Side-chain swaps in a nanobody against a PTS EIIA type-4 domain-containing protein

The target is a PTS EIIA type-4 domain-containing protein from Mesoplasma lactucae.

Target sequence: MSLKTMVSILVVSHSHDLAKSTVDLIKEMKNSDFILDYIGGDHDRRLGTNAIEIKNKIKEIDQGDGVIIVPDIGSSILNARAAINLLSAENGNDASEYIKVFNGPFLEGLLAMVVVNDENETVNSLMDVGLETVINWKK

Starting nanobody, numbered sequentially like the target: QVQLQESGGGLVQAGGSLRLSCVASGRPVSFNISVWFRQAPGKERKFVAAIINEKAYYAESVKGRFTISRDNAKNTVHLQMNSLKPEDTAVYYCHSFSREDVRFYWGKGTQVTVSS

Computed backbone of the complex, before any changes:
Amino acid sequence: MSLKTMVSILVVSHSHDLAKSTVDLIKEMKNSDFILDYIGGDHDRRLGTNAIEIKNKIKEIDQGDGVIIVPDIGSSILNARAAINLLSAENGNDASEYIKVFNGPFLEGLLAMVVVNDENETVNSLMDVGLETVINWKK
Amino acid sequence: QVQLQESGGGLVQAGGSLRLSCVASGRPVSFNISVWFRQAPGKERKFVAAIINEKAYYAESVKGRFTISRDNAKNTVHLQMNSLKPEDTAVYYCHSFSREDVRFYWGKGTQVTVSS
């Protein structure tokens, strides 16, 4: 018997209640034993401090298959990218190889990735799944 | 109000085929993600297949035997199940998400029983 790890998914929002409620809603569709977690909604008004909190959460939840960060809006994206840069500097590697920031539809992309994720997915393959939900609004 | 209704289940011998349908009733709704799950008695609910916009995804246990498809004109999602095995016996549930509504929709399930 072998224990297989899976890609972890981290919802990042500047609103705690939004992040928590999103995870609570989406986990009804979760069928595999991967980590689905969140961070957000904080009193910390400084960008660097938020990035440090995200970095620490990544280190907590990464099981060895990497992490996909699902941010709600632009400042969460910037904080997530800052966290990856901090982690790269700390580890002396390119953390963007195993930590990805999903910049597509917040709920729809998250749902798609949560449904499909299992021990056979990678950060790259799950990013492709999430990006399938991008809506072409001009058509 | 929108409701999902599954149909097409039943009793079939191993090696046979069934075609499940999941129809949204009420007002027209465009679904971006549709998912089939199944649950055997006393077991966890398991992912079977999903259609995410235009692309299909399958659990390894059904790949090559099952095909998910969508008929947008009829607001219907299908699951064609071929080469059925006794281990495919379960209640099959349809679940869908509409981005326009920002809502999840669940079906009530349809029983599939595969006898050896």

Every structure and binding effect described here is predicted by computation, not measured.

When Y57→H and F97→N are introduced into the starting binder, the predicted complex is weaker. In CDR2, Y57 packs against the target's V116 and V129, whereas H57 keeps V116 and hydrogen-bonds to E132. In CDR3, F97 rests on the target's E108 and L111, which the small, polar N97 hardly reaches. Binder R99 also loses its salt bridge to target E108. These losses probably outweigh the new hydrogen bond, and the start remains the running best.

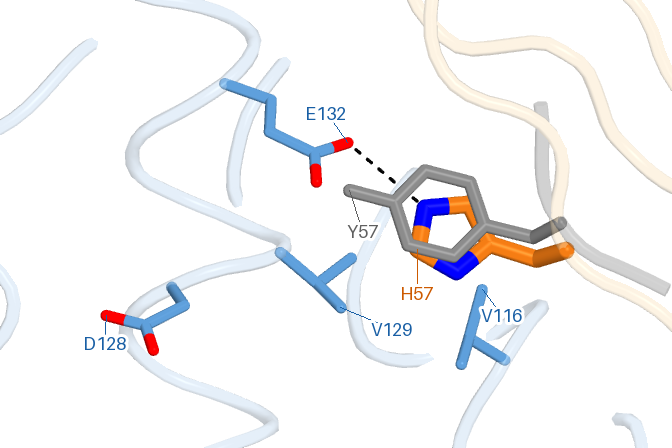
Y57→H near target V116, V129 and E132, with the old side chain gray, the new one orange and target residues blue. In every panel, a dashed line is a polar contact in that particular model; the text counts only contacts that most of the models share.

The pair F97→E and F104→Y, both in CDR3, appears highly detrimental to predicted binding. The original rings share the target's L111, with F97 also on E108 and F104 on L25. The variant has no reliable pose, so its contacts are unknown. A carboxylate beside the acidic E108 and a hydroxyl among leucines are both plausible liabilities.

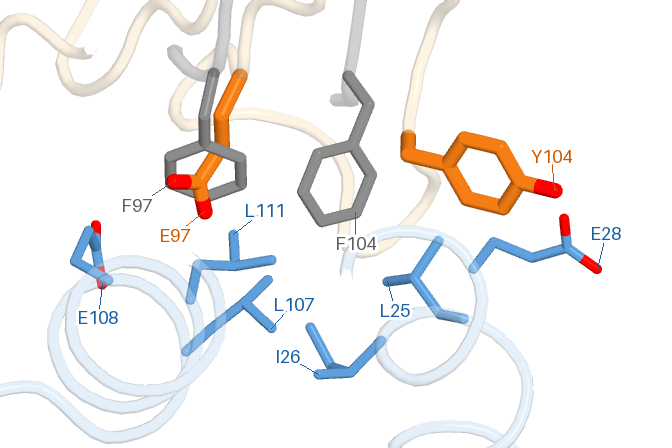
F97→E and F104→Y with target L25, E108 and L111.

With I52→S and R99→K, the binder's modelled grip is looser than before. In the start, I52 of CDR2 lies against target A112 and E132, while R99 of CDR3 contacts P105 and pairs with E108. The variant docks differently: S52 hydrogen-bonds to target E28, and K99 meets M29, V115 and N31. Keeping a positive charge at 99 does not preserve the original arrangement in this pair.

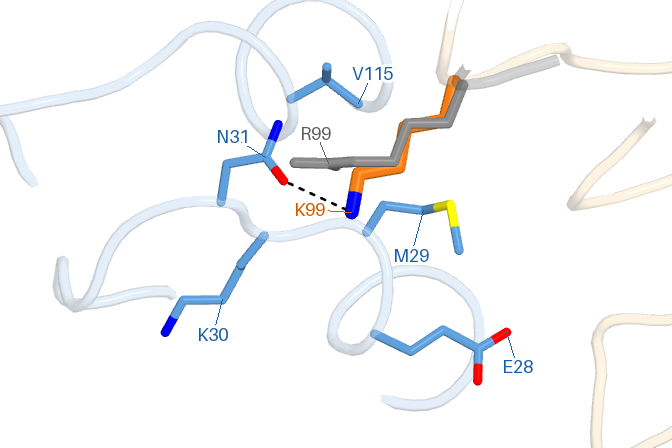
R99→K near target M29, N31 and V115, with the old binder laid onto the new pose.

For I33→F with F104→Y, the prediction is a setback. I33 in CDR1 fits against the target's E108, L111, A112 and T133, where a rigid ring may be too bulky. Y104 again replaces the ring on target L25 and L111. The variant cannot be placed with confidence, leaving both explanations open.

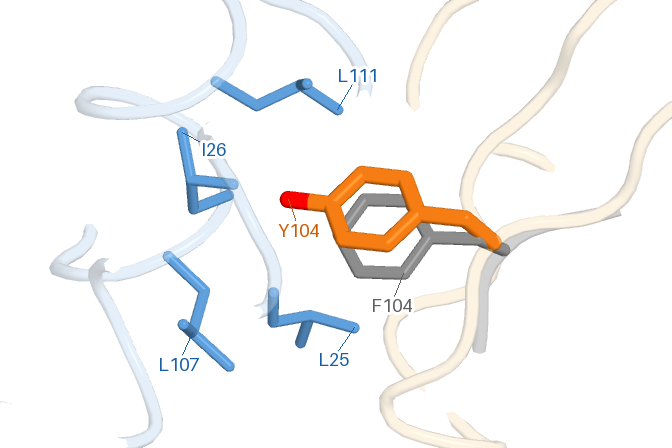
F104→Y near target L25 and L111, with the variant laid onto the earlier design's pose.

Once I33→V and V102→N are in the sequence, affinity is expected to be lower. The shorter V33 retains target E108 and L111 but gives up A112 and T133. In CDR3, V102 only brushes target L107, and N102 has no lasting contact. The pose shifts, and binder K55 gains a salt bridge to target E132 while binder H95 leaves M29. Thinner packing at 33 may contribute to the loss.

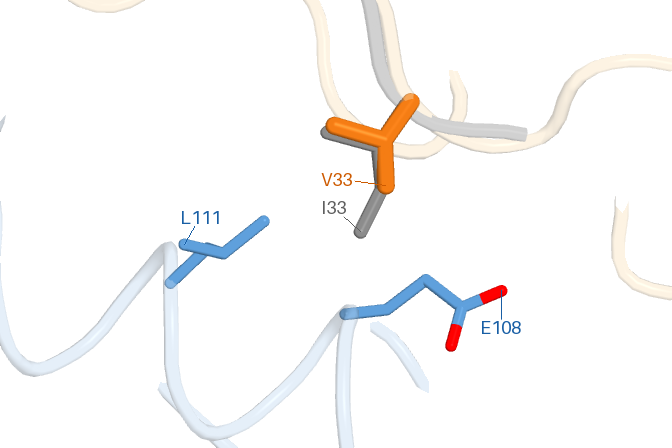
I33→V with target E108 and L111, with the old binder laid onto the new pose.

When N53→S and R99→V are introduced, the computed complex is weaker. In CDR2, S53 preserves the hydrogen bond that N53 makes to the backbone of target E132. V99 still touches target E108, but it cannot form a salt bridge and no longer reaches P105. The missing charge pair is the likelier cause.

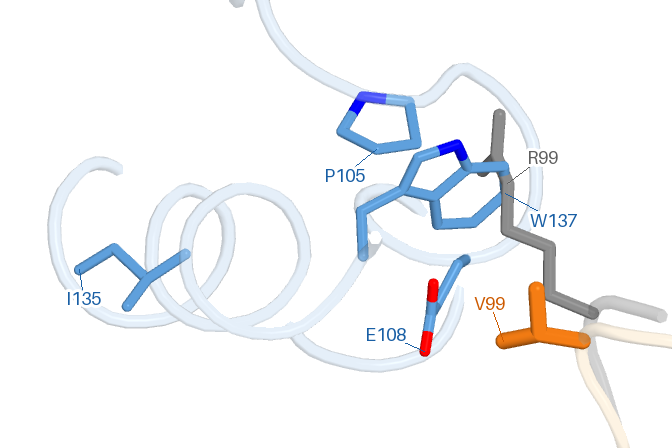
R99→V beside target P105 and E108.

Combining N53→L with Y57→M appears very harmful to predicted binding. Leucine lacks the amide with which N53 can bond to the target's E132 backbone, and a flexible methionine replaces the flat ring covering V116 and V129. No dependable pose emerges, so the cost cannot be traced to either swap.

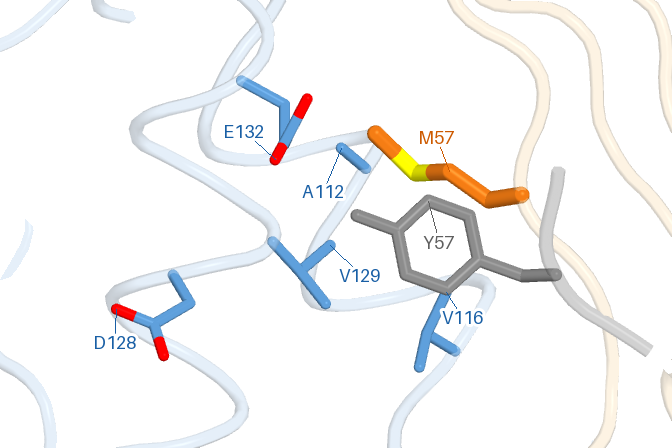
Y57→M near target V116, V129 and E132.

The variant carrying I52→F and K55→Q has a much looser predicted grip. Both original CDR2 residues lean on the target's E132, and I52 also on A112. Phenylalanine may crowd this spot, and glutamine removes a positive charge near an acid, but the pose is too uncertain to check either idea. The running best is still the start.

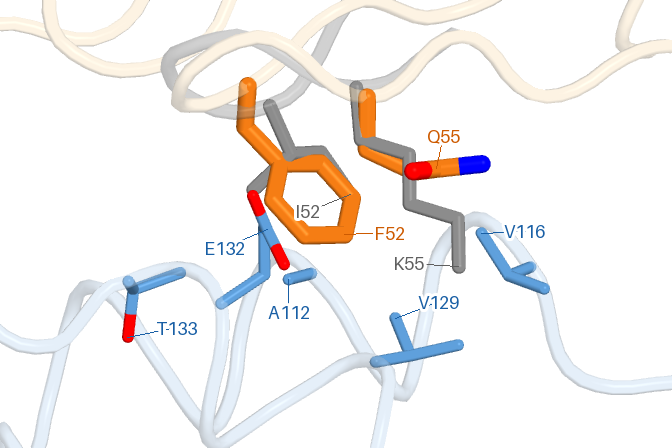
I52→F and K55→Q near target A112 and E132, with the variant laid onto the earlier design's pose.

For N53→G with F104→L, the prediction is an improvement. G53 gives up the hydrogen bond to the target's E132 backbone and only grazes W137, while L104 covers the same target leucines as F104, L25 and L111. These contacts do not explain the gain. Glycine may let the CDR2 turn relax, or leucine may fit the hydrophobic patch more easily. Both swaps are carried forward as the new running best.

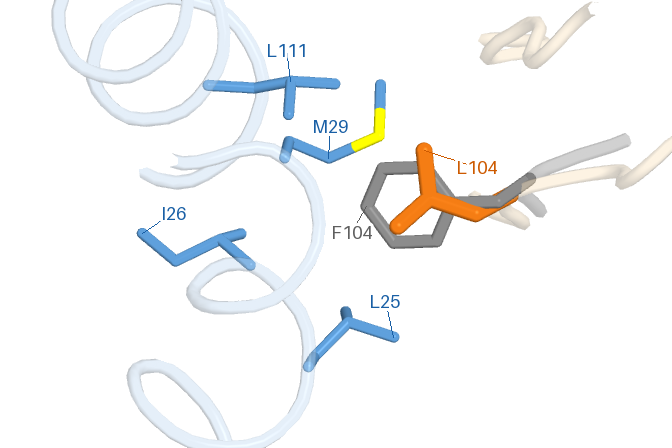
F104→L with target L25, M29 and L111.

Once N32→S and V102→Q are added, predicted affinity is much higher. In the running best, N32 of CDR1 hydrogen-bonds to target E108 and presses on W137. The smaller S32 keeps only the hydrogen bond. Q102, like V102, merely skims target L107. Binder L104 leaves target L25 and L111 and now lies on M29, while binder R99 loses its packing on E108 but has the salt bridge. No contact clearly accounts for so large a gain, although serine may leave more room near W137. This design becomes the running best, with both swaps retained.

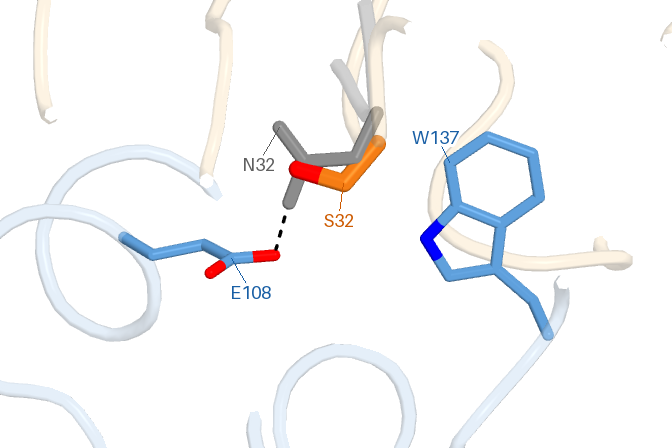
N32→S with target E108 and W137.

When A50→E and L104→P are introduced, the modelled complex is far weaker. At the start of CDR2, A50 scarcely meets target V115, whereas E50 pushes against A112 and V116, placing a charge on a nonpolar surface. P104 loses the contact with target M29 and may distort CDR3. Binder I52 also moves off target A112. Either swap could be costly, despite added packing by the binder's F37 and F47.

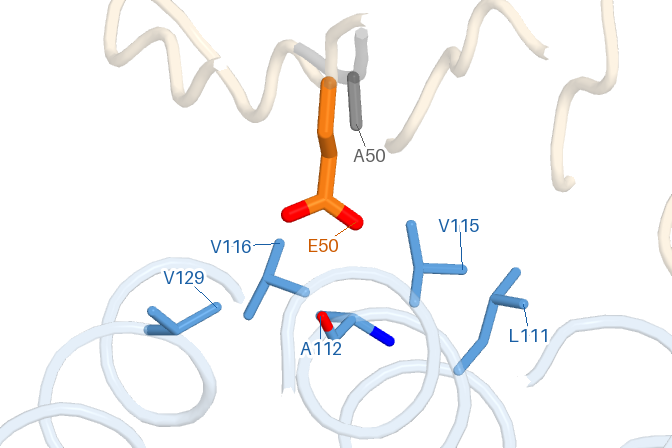
A50→E near target A112, V115 and V116.

Together, F31→L and G53→S appear inconsequential for predicted binding. F31 in CDR1 has only a glancing contact with target W137, and L31 has no steady one, although binder S30 now rests on that ring. S53 settles against target E132, which G53 only approaches. Both positions seem to tolerate these modest changes, and the running best is unchanged.

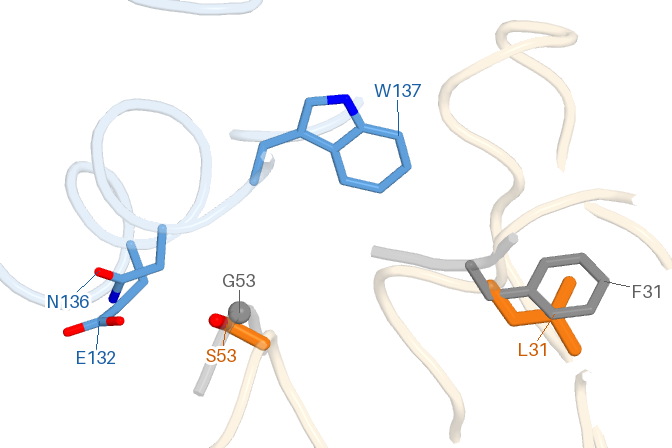
F31→L and G53→S near target E132, N136 and W137.

With S30→N and L104→F, the predicted grip is looser than before. S30 in CDR1 has no regular partner, and N30 just reaches target K139. The restored F104 trades the target's M29 for L25, I26 and L111, so broader hydrophobic contact does not ensure a better result. This agrees with the earlier gain involving L104, although neither comparison isolates that position.

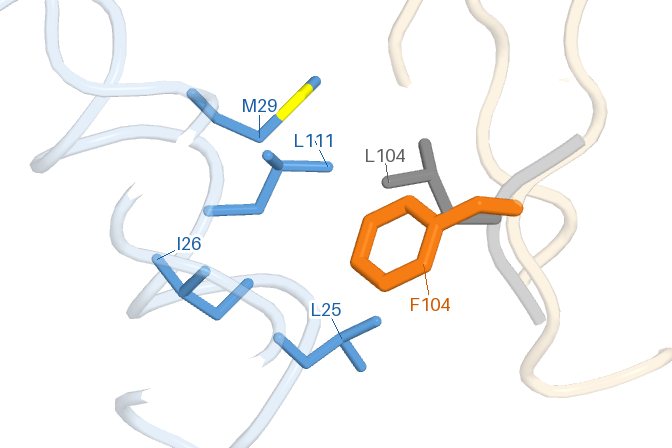
L104→F among target L25, I26, M29 and L111.

For S32→Y with Y57→W, the computed result is a major setback. Y32 abandons the hydrogen bond to target E108, bonding instead to the E132 backbone and lying on T133. W57 covers target V116 and V129 just as Y57 does. Elsewhere, binder E54 pairs with target K139 and binder Q102 bonds to E108, without rescuing the design. Bulk at 32 is the more evident suspect, but the larger ring at 57 may also fit poorly.

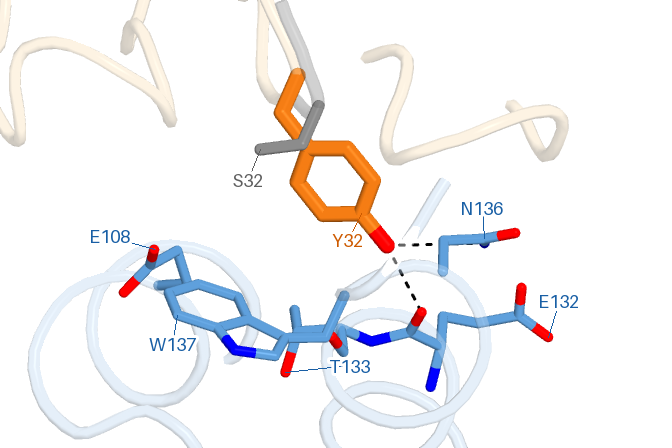
S32→Y near target E108, E132, T133 and W137.

Once G53→D and R99→K are in place, affinity is expected to be much lower. D53 packs and hydrogen-bonds with target N136 but brings its negative charge close to E132. In the running best, R99 both pairs with target E108 and bonds to the T133 backbone. K99 loses these links, simply touching E108 and bonding to the N136 backbone. Charge repulsion and the loss of arginine's forked, multi-donor tip probably both matter.

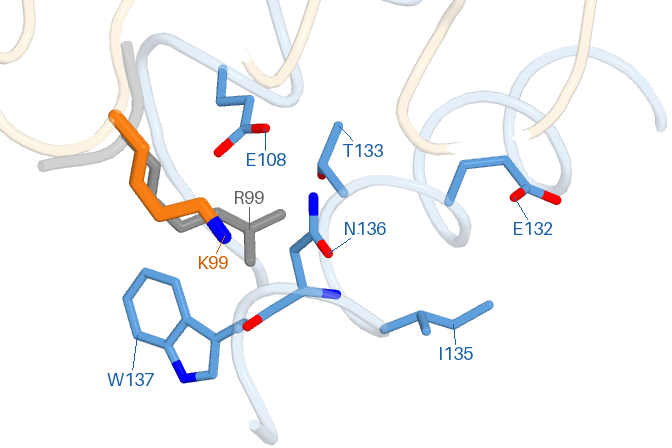
R99→K near target E108, T133 and N136.

When H95→Y and L104→I are introduced, the predicted complex is about as tight as before. At the base of CDR3, Y95 lies on target M29 as H95 does. I104 contacts target L111 instead of M29, and the binder's framework W106 also lets go of M29. This hydrophobic region seems to accept some reshuffling, and the running best stands.

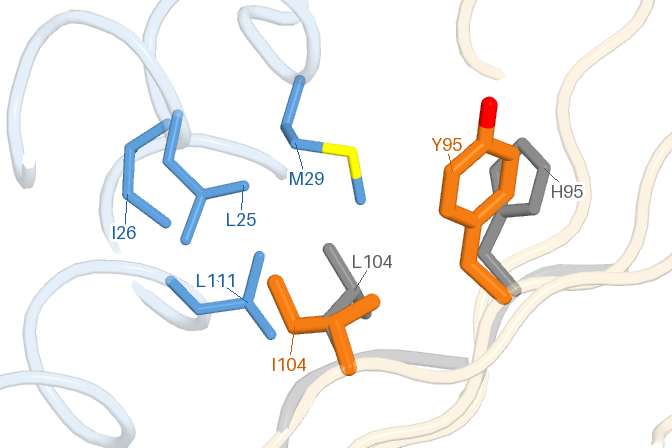
H95→Y and L104→I with target M29 and L111.

The combination of G53→M and R99→I appears strongly detrimental to modelled binding. M53 gains packing on target T133. I99 touches target E108 but can supply neither the salt bridge nor the hydrogen bond to T133. Binder K55 also leaves target E132, and binder L104 moves from M29 to L25 and L111. Added hydrophobic contact seems a poor substitute for arginine's polar links.

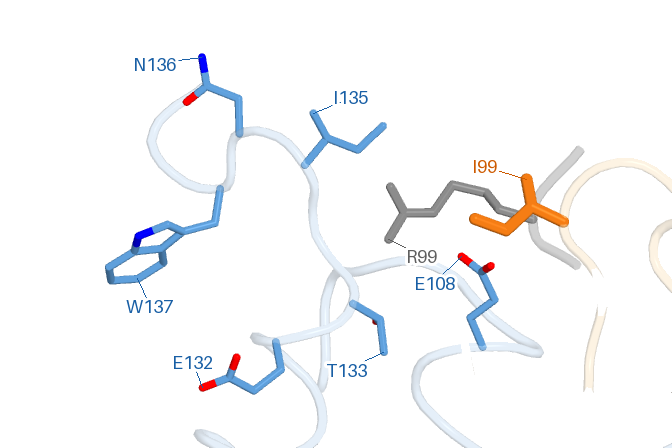
R99→I near target E108 and T133.

The variant with G53→P and R99→G has a looser computed grip than the running best. P53 rests on target E132 and N136, while G99, with no side chain, is almost out of reach of E108. As in every design that replaces R99, the salt bridge is gone, which points to that residue even though it is never swapped alone.

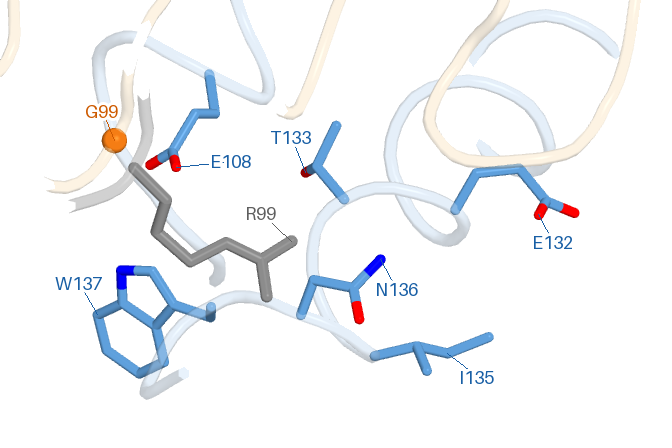
R99→G near target E108 and T133.

The best design overall carries N32→S, N53→G, V102→Q and F104→L. It is predicted to bind far better than the start, with a confidently modelled interface.

Final sequence: QVQLQESGGGLVQAGGSLRLSCVASGRPVSFSISVWFRQAPGKERKFVAAIIGEKAYYAESVKGRFTISRDNAKNTVHLQMNSLKPEDTAVYYCHSFSREDQRLYWGKGTQVTVSS

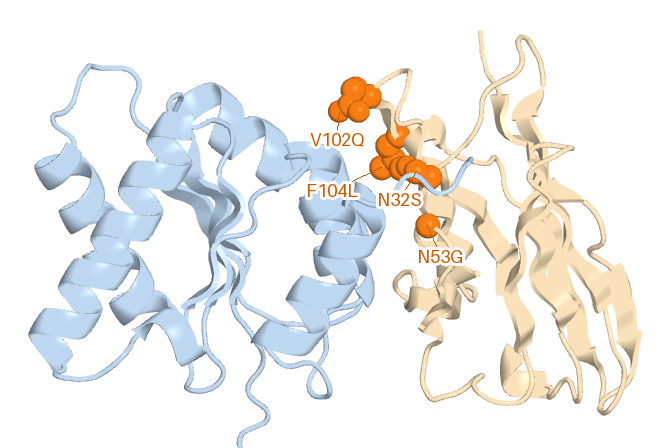
The final complex, with the target pale blue, the binder pale orange and side chains that differ from the start as orange spheres.

The predictions favor a binder that covers the target's helical hydrophobic surface and engages E108 with polar groups. Binder I33 and I52 supply branched aliphatic packing on target A112, with I33 also on L111. The rings of binder F97 and Y57 cover target L107 and L111, and V116 and V129, respectively. Binder V35, F37, H95, L104 and W106 surround target M29, and F47 joins V35 on V115. Target E108 is best served by arginine at binder position 99, which also bonds to the T133 backbone, and by a small hydrogen-bonding residue at 32. At the edge, binder K55 lies on target E132, and binder E54, R70 and N72 contact W137.

The predictions also favor glycine or serine at binder position 53 and leucine or isoleucine at 104, with glutamine accepted at 102. They argue against replacing R99, even with lysine, against acids at 50, 53 or 97, against large rings at 32, 33 or 52, and against tyrosine or proline at 104. Because every design changes a pair of residues, these preferences for single positions remain inferences.